# Designing a minibinder for a DUF4325 domain-containing protein

How do you grip a surface where oily leucines sit among charged side chains and exposed backbone? A binder has to cover the leucines without stranding the polar groups beside them. That is the problem posed by this largely helical site on the DUF4325 domain-containing protein from Candidatus Acetothermia bacterium.

Target sequence: MNERTFRISQFGVRLGTRLEGRAAREELLAALASIPEPGRLIVSLDGVEVLSGSFADETIALSCARLATGEHGDRYLVVRSPTLEIAEDLSHKLERRHLAMLCHAGERLEVLGQLPSPMRETLDLVNKLRETTAKELSQLLGIRHNACLHRVGRLAELRLIRREETGSAGPYRAYRLSSIV

Starting minibinder: SFTARDAANQRELAELLERLTPDDPAVIQRVIRVVALLIIGIRRVGTPDSNAAADALVRMLVEADTVEALRAAGEATIYQSKIARAEYIRQGRD

In silico complex, binder last:
């Protein structure tokens, strides 16, 4: 997966206003669009001391919302933060928008926002396996295949996993599911 | 046969666990894959006990953030897979 890092601290170490956030969002989305598909932009909070909810919402949460519409194709956003505390207000903004993002918080992989337990369980398996199928996931989880397809579809819509059509097996579409992290 | 494949995967996992280190991502990933294959086999037995074992092993695998935790998950999986294989044979399904 093609990758770039976008440092939020280029806009300052204490980031408070929606006006600043709107300008930063334009640059973030331009950086995302510059990455060849399949692409991943690492939104880095390194060097940030304070990330207000207002700035985080305008810059990061709204960019996540645009990504979830499919506007940016086969591209993904991942957050990197020194600690989970710096990303706390971002996580609350994502939750209120019914969105979620994967975050490297130190050495741990965390979910910002909110996911129901069944979707979180499925996401954690995809990330552990690196690549999988809905059939393999359903067998591991002990659930019906169509229930697994529903979870996977919702995770892909939220841009938390990559779903790739493997193409050509007759009248049926087959998908490879892969981790974005 | 299914029981022969599980026995082979049990042996492969045991050998992989001896080689498991933080410095070898390929071995780490192969351990994860073979653990997943064995969990599927355990769940295939279809009893409440085998389903509970599979549920617990999925949680161990997902939560394994260190080589030592992954080793523990692998060892537990081999143990439960041997129990599951014996039960599958006892059911006359091989």
């Amino acid at each position: 997966m093609n990758e770039r890092t976008f440092r939020i601290s280029q806009f300052g170490v204490r980031l408070g206003t929606r006006l600043e956030g709107r300008a930063a969002r334009e640059e973030l989305l331009a950086a995302l669009a510059s990455i060849p598909e399949p692409g991943r932009l690492i939104v880095s909070l390194d060097g940030v001391e304070v990330l207000s909810g207002s700035f985080a919402d305008e810059t990061i949460a709204l960019s996540c919302a645009r990504l979830a519409t499919g506007e940016h194709g086969d591209r993904y956003l991942v957050v990197r933060s020194p600690t989970l505390e710096i990303a706390e207000d971002l996580s609350h903004k994502l939750e209120r928008r019914h969105l979620a993002m994967l975050c490297h918080a130190g050495e741990r992989l965390e979910v910002l926002g909110q996911l129901p337990s069944p979707m979180r369980e499925t996401l954690d398996l995809v990330n552990k396996l690196r690549e999988t199928t809905a059939k393999e996931l359903s067998q591991l989880l002990g659930i019906r295949h169509n229930a697994c397809l529903h979870r996977v579809g919702r995770l892909a819509e939220l841009r938390l996993i990559r779903r790739e059509e493997t193409g050509s097996a007759g009248p049926y579409r087959a998908y490879r599911l892969s981790s974005i992290v | 046969s299914f029981t022969a494949r599980d026995a082979a995967n049990q042996r492969e996992l045991a050998e992989l666990l001896e080689r498991l280190t933080p410095d070898d991502p390929a071995v780490i990933q192969r351990v994860i894959r073979v653990v997943a294959l064995l969990i599927i086999g355990i769940r295939r037995v279809g009893t409440p006990d085998s389903n509970a074992a599979a549920d617990a092993l999925v949680r161990m695998l997902v939560e394994a953030d260190t080589v030592e935790a992954l080793r523990a998950a692998g060892e537990a999986t081999i143990y439960q897979s041997k129990i599951a294989r014996a039960e599958y044979i006892r059911q006359g399904r091989d």

Every structure here is computed, and every verdict on binding is a prediction rather than a measurement.

The binder has 94 residues, so all higher numbers below belong to the target. On the binder's helix 2, Gln29, Arg33 and Arg43 hydrogen-bond to target backbone, Ile32 meets Lys128, and Ala36, Ile39 and Ile40 gather around Leu140. Val58, Leu61 and Val62 on helix 3 face the stretch from Asp124 to Lys128, and the backbone of loop residue Ala64 bonds to Lys128. Each candidate is made from the best design so far and compared with it.

1. R43V with A64L is predicted to be severely damaging. Arg43 normally hydrogen-bonds to the backbone of target Gln139 and Leu140, which a valine side chain cannot do. The candidate has no reliable bound position, however, so neither new residue's contacts can be read.

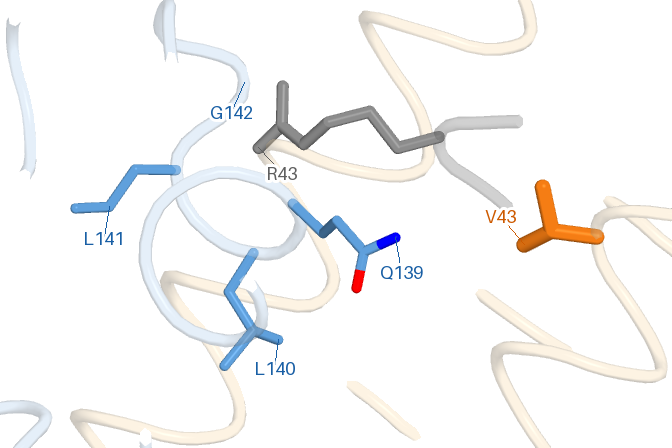
R43V laid onto the earlier design's pose, with the old side chain gray, the new one orange and target Gln139, Leu140, Leu141 and Gly142 blue. These views use one predicted model apiece and draw its polar contacts as dashes; a bond that most other predictions lack is treated as absent in the text.

2. With Q29M and A64I, the modelled interface deteriorates sharply. Met29 trades a hydrogen bond to the backbone of target Leu129 for packing against Leu129 and Arg130, while Ile64 keeps the backbone bond to Lys128. A branched side chain may suit the loop poorly, though this pair cannot establish that.

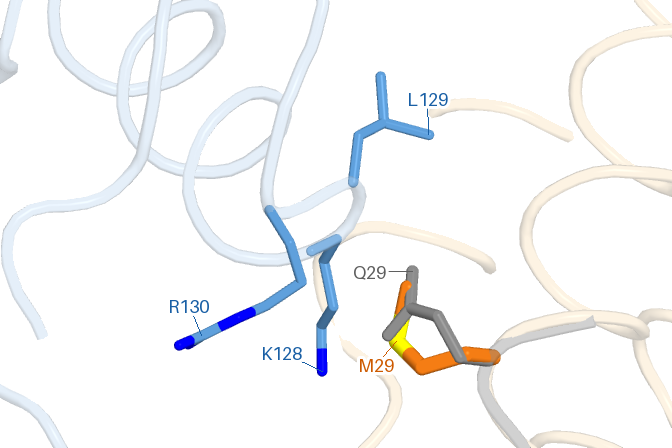
Q29M beside target Lys128, Leu129 and Arg130.

3. R43Q and V62R together are predicted to be very damaging. Gln43 keeps only the bond to Leu140's backbone, giving up Gln139, Leu141 and Gly142. Arg62 adds a salt bridge to Asp124 and contact with Glu121, and Gln29 gains a bond to Lys128's backbone, apparently without making up the loss.

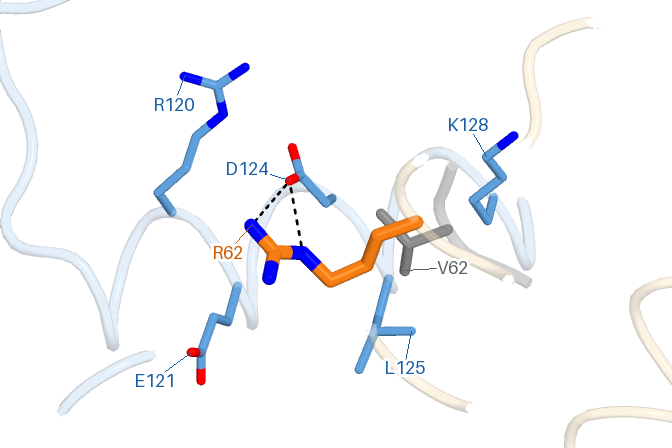
V62R with target Glu121, Asp124, Leu125 and Lys128.

4. With Q10E and D49E, the modelled interface improves. Neither position, on helices 1 and 3 respectively, touches the target consistently before or after, so contacts do not explain the gain. This becomes the best design so far, and both glutamates carry forward.

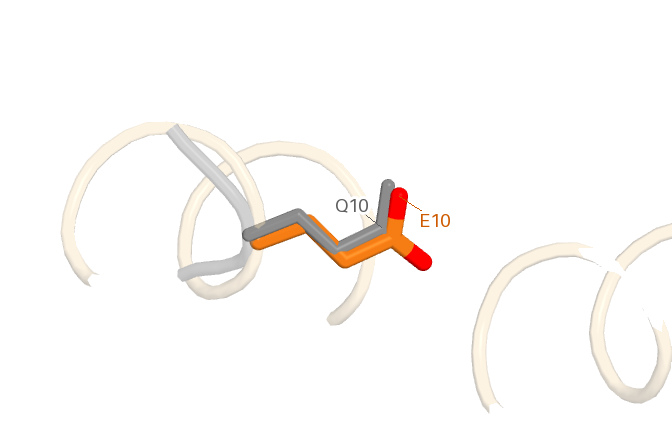
Q10E, with no target residue near enough to draw.

5. Combining D55S and A64E makes the modelled interface deteriorate greatly. Position 55 on helix 3 stays clear of the target, Glu64 retains the backbone bond to Lys128, and binder Asp65 gains a salt bridge to that lysine. These contacts offer no reason for the decline.

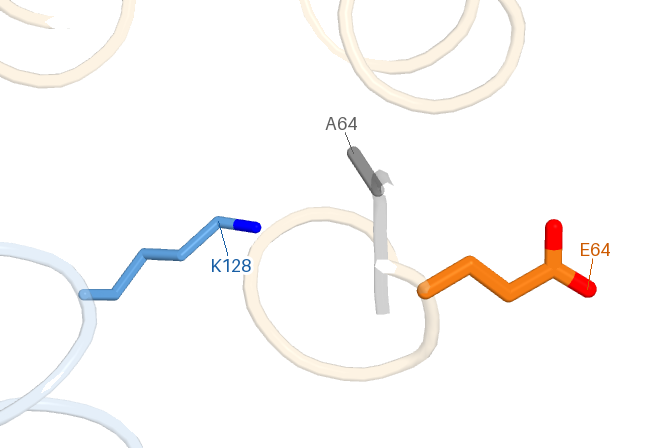
A64E next to target Lys128.

6. The pairing of R43Q and V62H is predicted to be highly damaging. No trustworthy pose emerges. The mutations alter both Arg43's backbone-binding tip and Val62's packing surface against Asp124 and Leu125, so either could contribute.

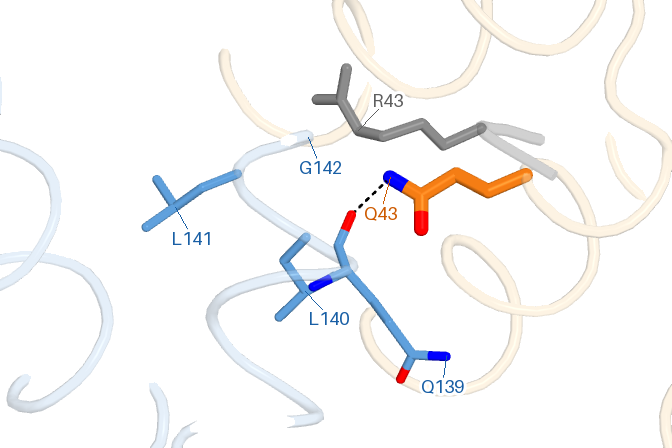
R43Q with target Gln139, Leu140, Leu141 and Gly142.

7. Under A36L and I39V, the modelled interface deteriorates steeply. Both positions still meet target Leu140, and Leu36 also reaches Leu129. Perhaps alanine lets helix 2 sit closer, or the shorter Val39 covers Leu140 less well.

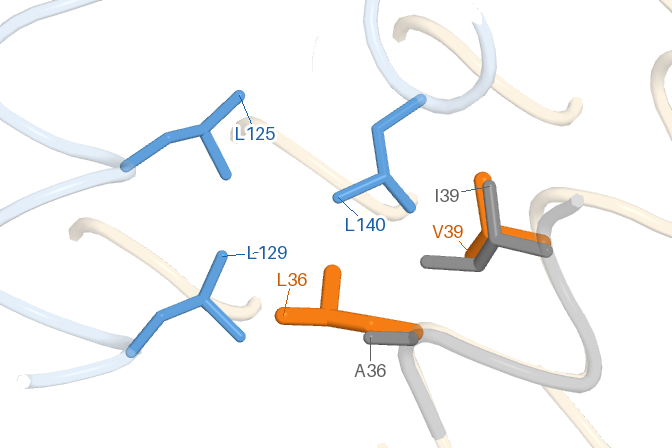
A36L and I39V facing target Leu125, Leu129 and Leu140.

8. R43T plus D65N is predicted to do heavy damage. Thr43 only grazes Gln139, probably being too short to make arginine's backbone bonds, while loop position 65 remains at the fringe of Lys128. Packing shifts elsewhere too, with Val58 gaining Leu140 and Val62 losing Asp124.

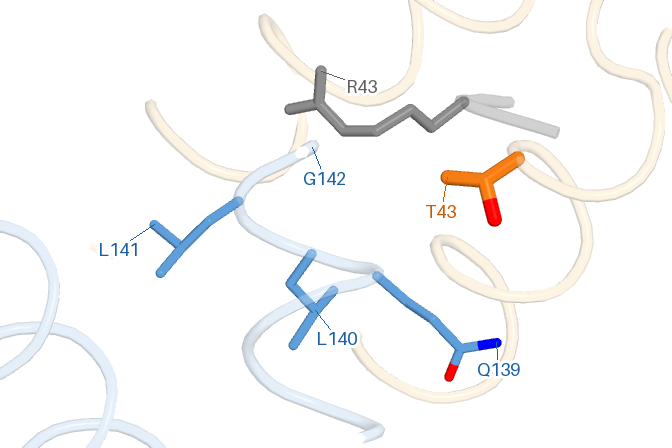
R43T near target Gln139, Leu140, Leu141 and Gly142.

9. With A36Y and I39V, the modelled interface deteriorates badly. Tyr36 spreads across Leu129, Glu136 and Leu140. Val39 still touches Leu140, but binder Ile40 no longer does, suggesting that the ring displaces existing packing. Since candidate 7 also carries I39V, that mutation remains a suspect.

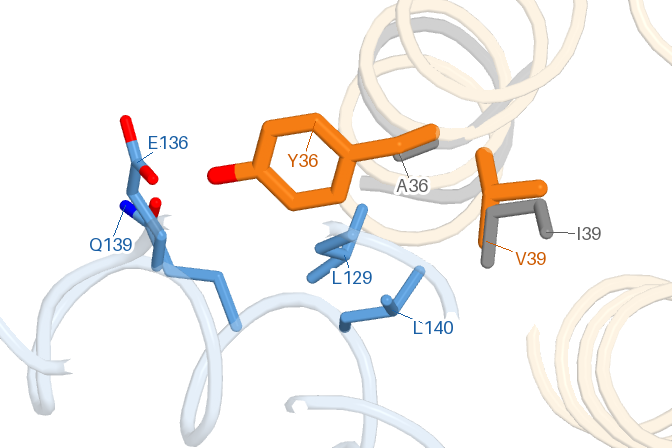
A36Y and I39V with target Leu129, Glu136, Gln139 and Leu140.

10. D55F with V62T is predicted to be damaging, though less drastically. Phe55 finds no lasting target contact. Thr62 keeps valine's partners but brings a hydroxyl to the Leu125 contact, a possible cost. Meanwhile, Arg43 swaps its backbone bond to Gln139 for one to Leu141.

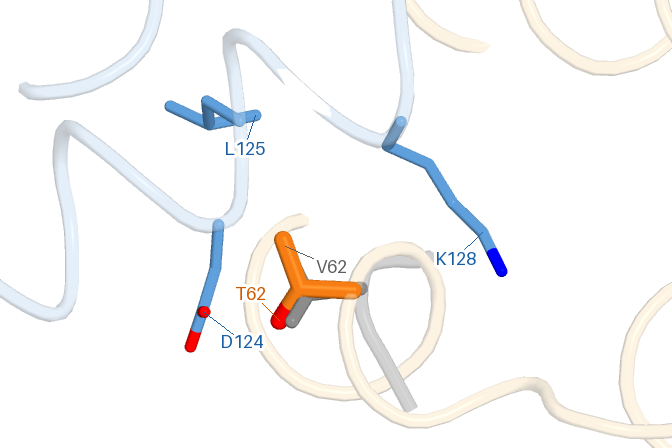
V62T against target Asp124, Leu125 and Lys128.

11. Q29M with Y79H is predicted to be advantageous. Met29 again exchanges a hydrogen bond for packing on Leu129 and Arg130, plausible partners for a flexible, nonpolar chain. Position 79 on helix 4 has no stable target contact either way. The credit cannot be divided, but A64I now looks the likelier problem in candidate 2. Both mutations join the best design so far.

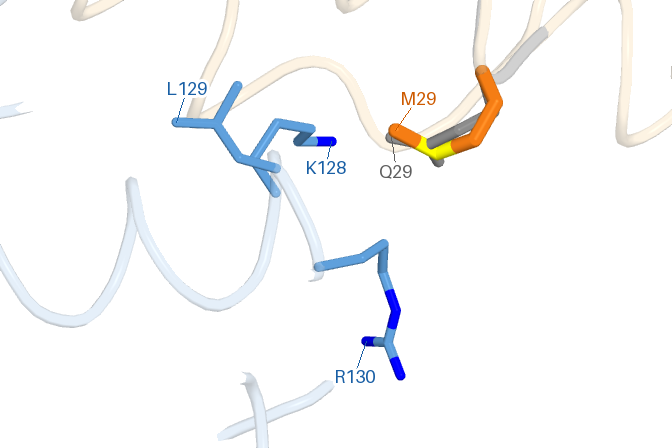
Q29M alongside target Lys128, Leu129 and Arg130.

12. After A36L and L61F, the modelled interface deteriorates sharply. Both larger side chains reach target Leu129, and Phe61 adds contact with Leu125 and a backbone bond to Lys128. Binder Ile32 loses Lys128, however, hinting that the added bulk crowds the interface.

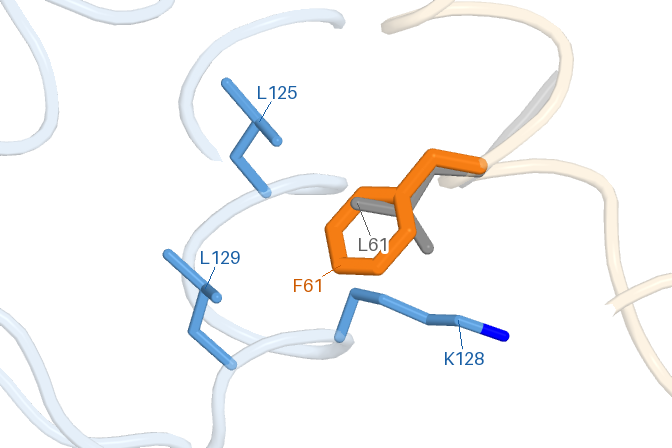
L61F among target Leu125, Lys128 and Leu129.

13. I40N and L61E are predicted to be severely damaging together, leaving no dependable pose. Ile40 ordinarily rests on Gln139 and Leu140, and Leu61 on Lys128. Making both polar probably removes useful hydrophobic surface from two helices at once.

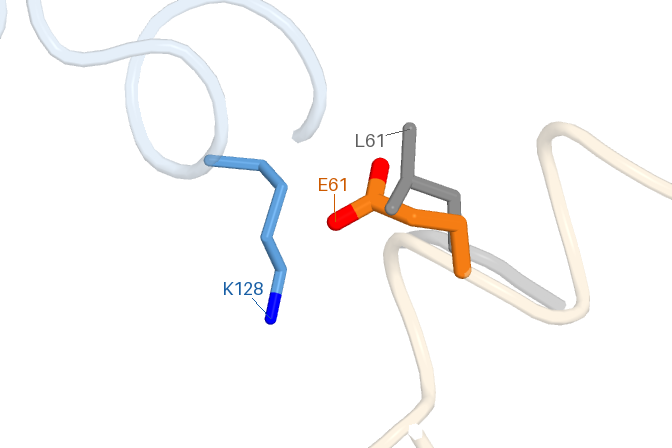
L61E laid onto the earlier design's pose, beside target Lys128.

14. M29W with V62R is predicted to be tolerated, with no clear change, and neither is kept. Trp29 bonds to Leu129's backbone and lies against Arg130, while Arg62 again forms a salt bridge with Asp124. This points toward R43Q as the liability in candidate 3, although the surrounding sequence differs.

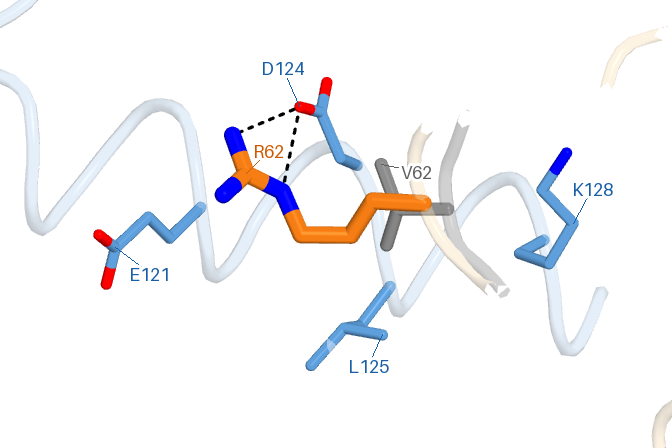
V62R facing target Glu121, Asp124, Leu125 and Lys128.

15. With I32M and R43M, the modelled interface deteriorates greatly. Met32 still meets Lys128, though Leu61 loses that contact. Met43 touches only Gly142. Methionine has much of arginine's length but no side-chain hydrogen-bond donors, suggesting that reach alone is insufficient here.

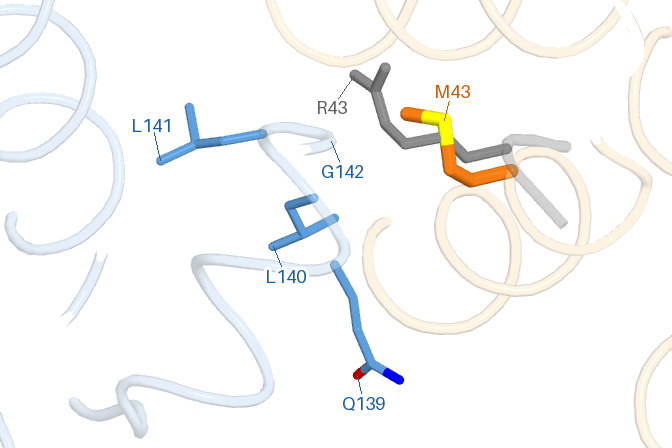
R43M beside target Gln139, Leu140, Leu141 and Gly142.

16. M29V plus L61Q is predicted to be very damaging. The short Val29 loses methionine's hold on Leu129 and Arg130. Gln61 stays against Lys128 and adds a backbone bond to it, but offers less nonpolar surface than leucine. Either change could account for the drop.

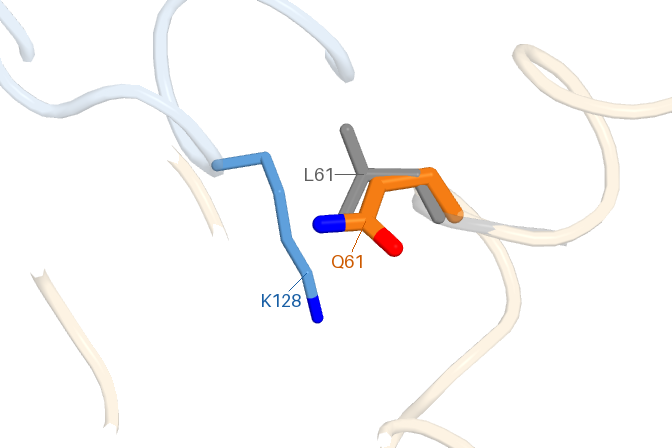
L61Q next to target Lys128.

17. F2P and M29Q leave the modelled interface essentially unchanged, and neither is adopted. Position 2 on helix 1 makes no regular target contact. Gln29 bonds to the backbone of Lys128 and Leu129 and touches Arg130, so polar contacts can apparently stand in for methionine's packing. That cautions against crediting Met29 alone for candidate 11.

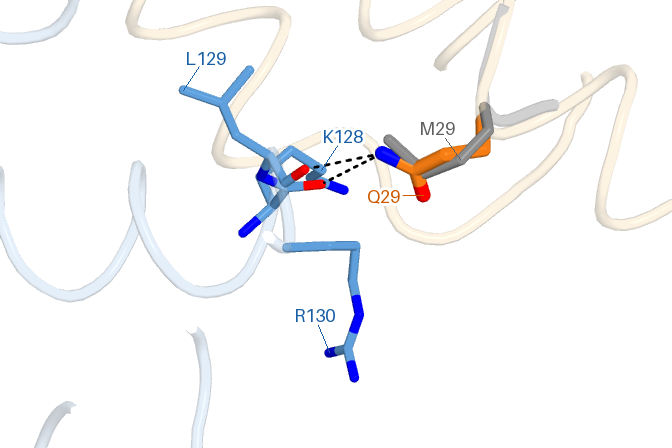
M29Q with target Lys128, Leu129 and Arg130.

The best design overall is candidate 11, carrying Q10E, Q29M, D49E and Y79H. Its interface is confidently modelled and predicted to be far better than the starting one. Only Met29 among these changes steadily touches the target, so contacts leave much of the gain unexplained.

Final sequence: SFTARDAANERELAELLERLTPDDPAVIMRVIRVVALLIIGIRRVGTPESNAAADALVRMLVEADTVEALRAAGEATIHQSKIARAEYIRQGRD

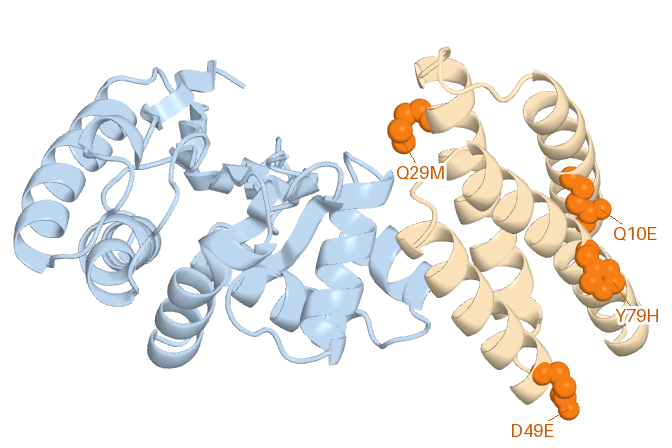
The final complex, with the target pale blue, the binder pale orange and side chains that differ from the start as orange spheres.

What does this target want? Because mutations come in pairs, lessons about single positions are inferences. The predictions most consistently favor binder Arg43, a long hydrogen-bond donor reaching the backbone of target Gln139 and Leu140. Arg33, never varied, bonds to Glu131's backbone and forms a salt bridge with Glu136.

For packing, the predictions favor aliphatic side chains: a small Ala36 with Ile39 and Ile40 around target Leu140, Ile32 and Leu61 against Lys128, and Val58 and Val62 on Leu125. Position 64 contributes through its backbone and fares best as alanine. There is more freedom at position 29, where methionine, glutamine and tryptophan all reach Leu129, and at 62, where arginine can be tolerated.

The predictions argue against replacing Arg43, enlarging Ala36 or Ala64, shortening positions 29 or 39 to valine, putting phenylalanine at 61, or making positions 40 and 61 polar. Extra contacts alone are a poor guide, since several candidates gain them and are still predicted to bind far worse.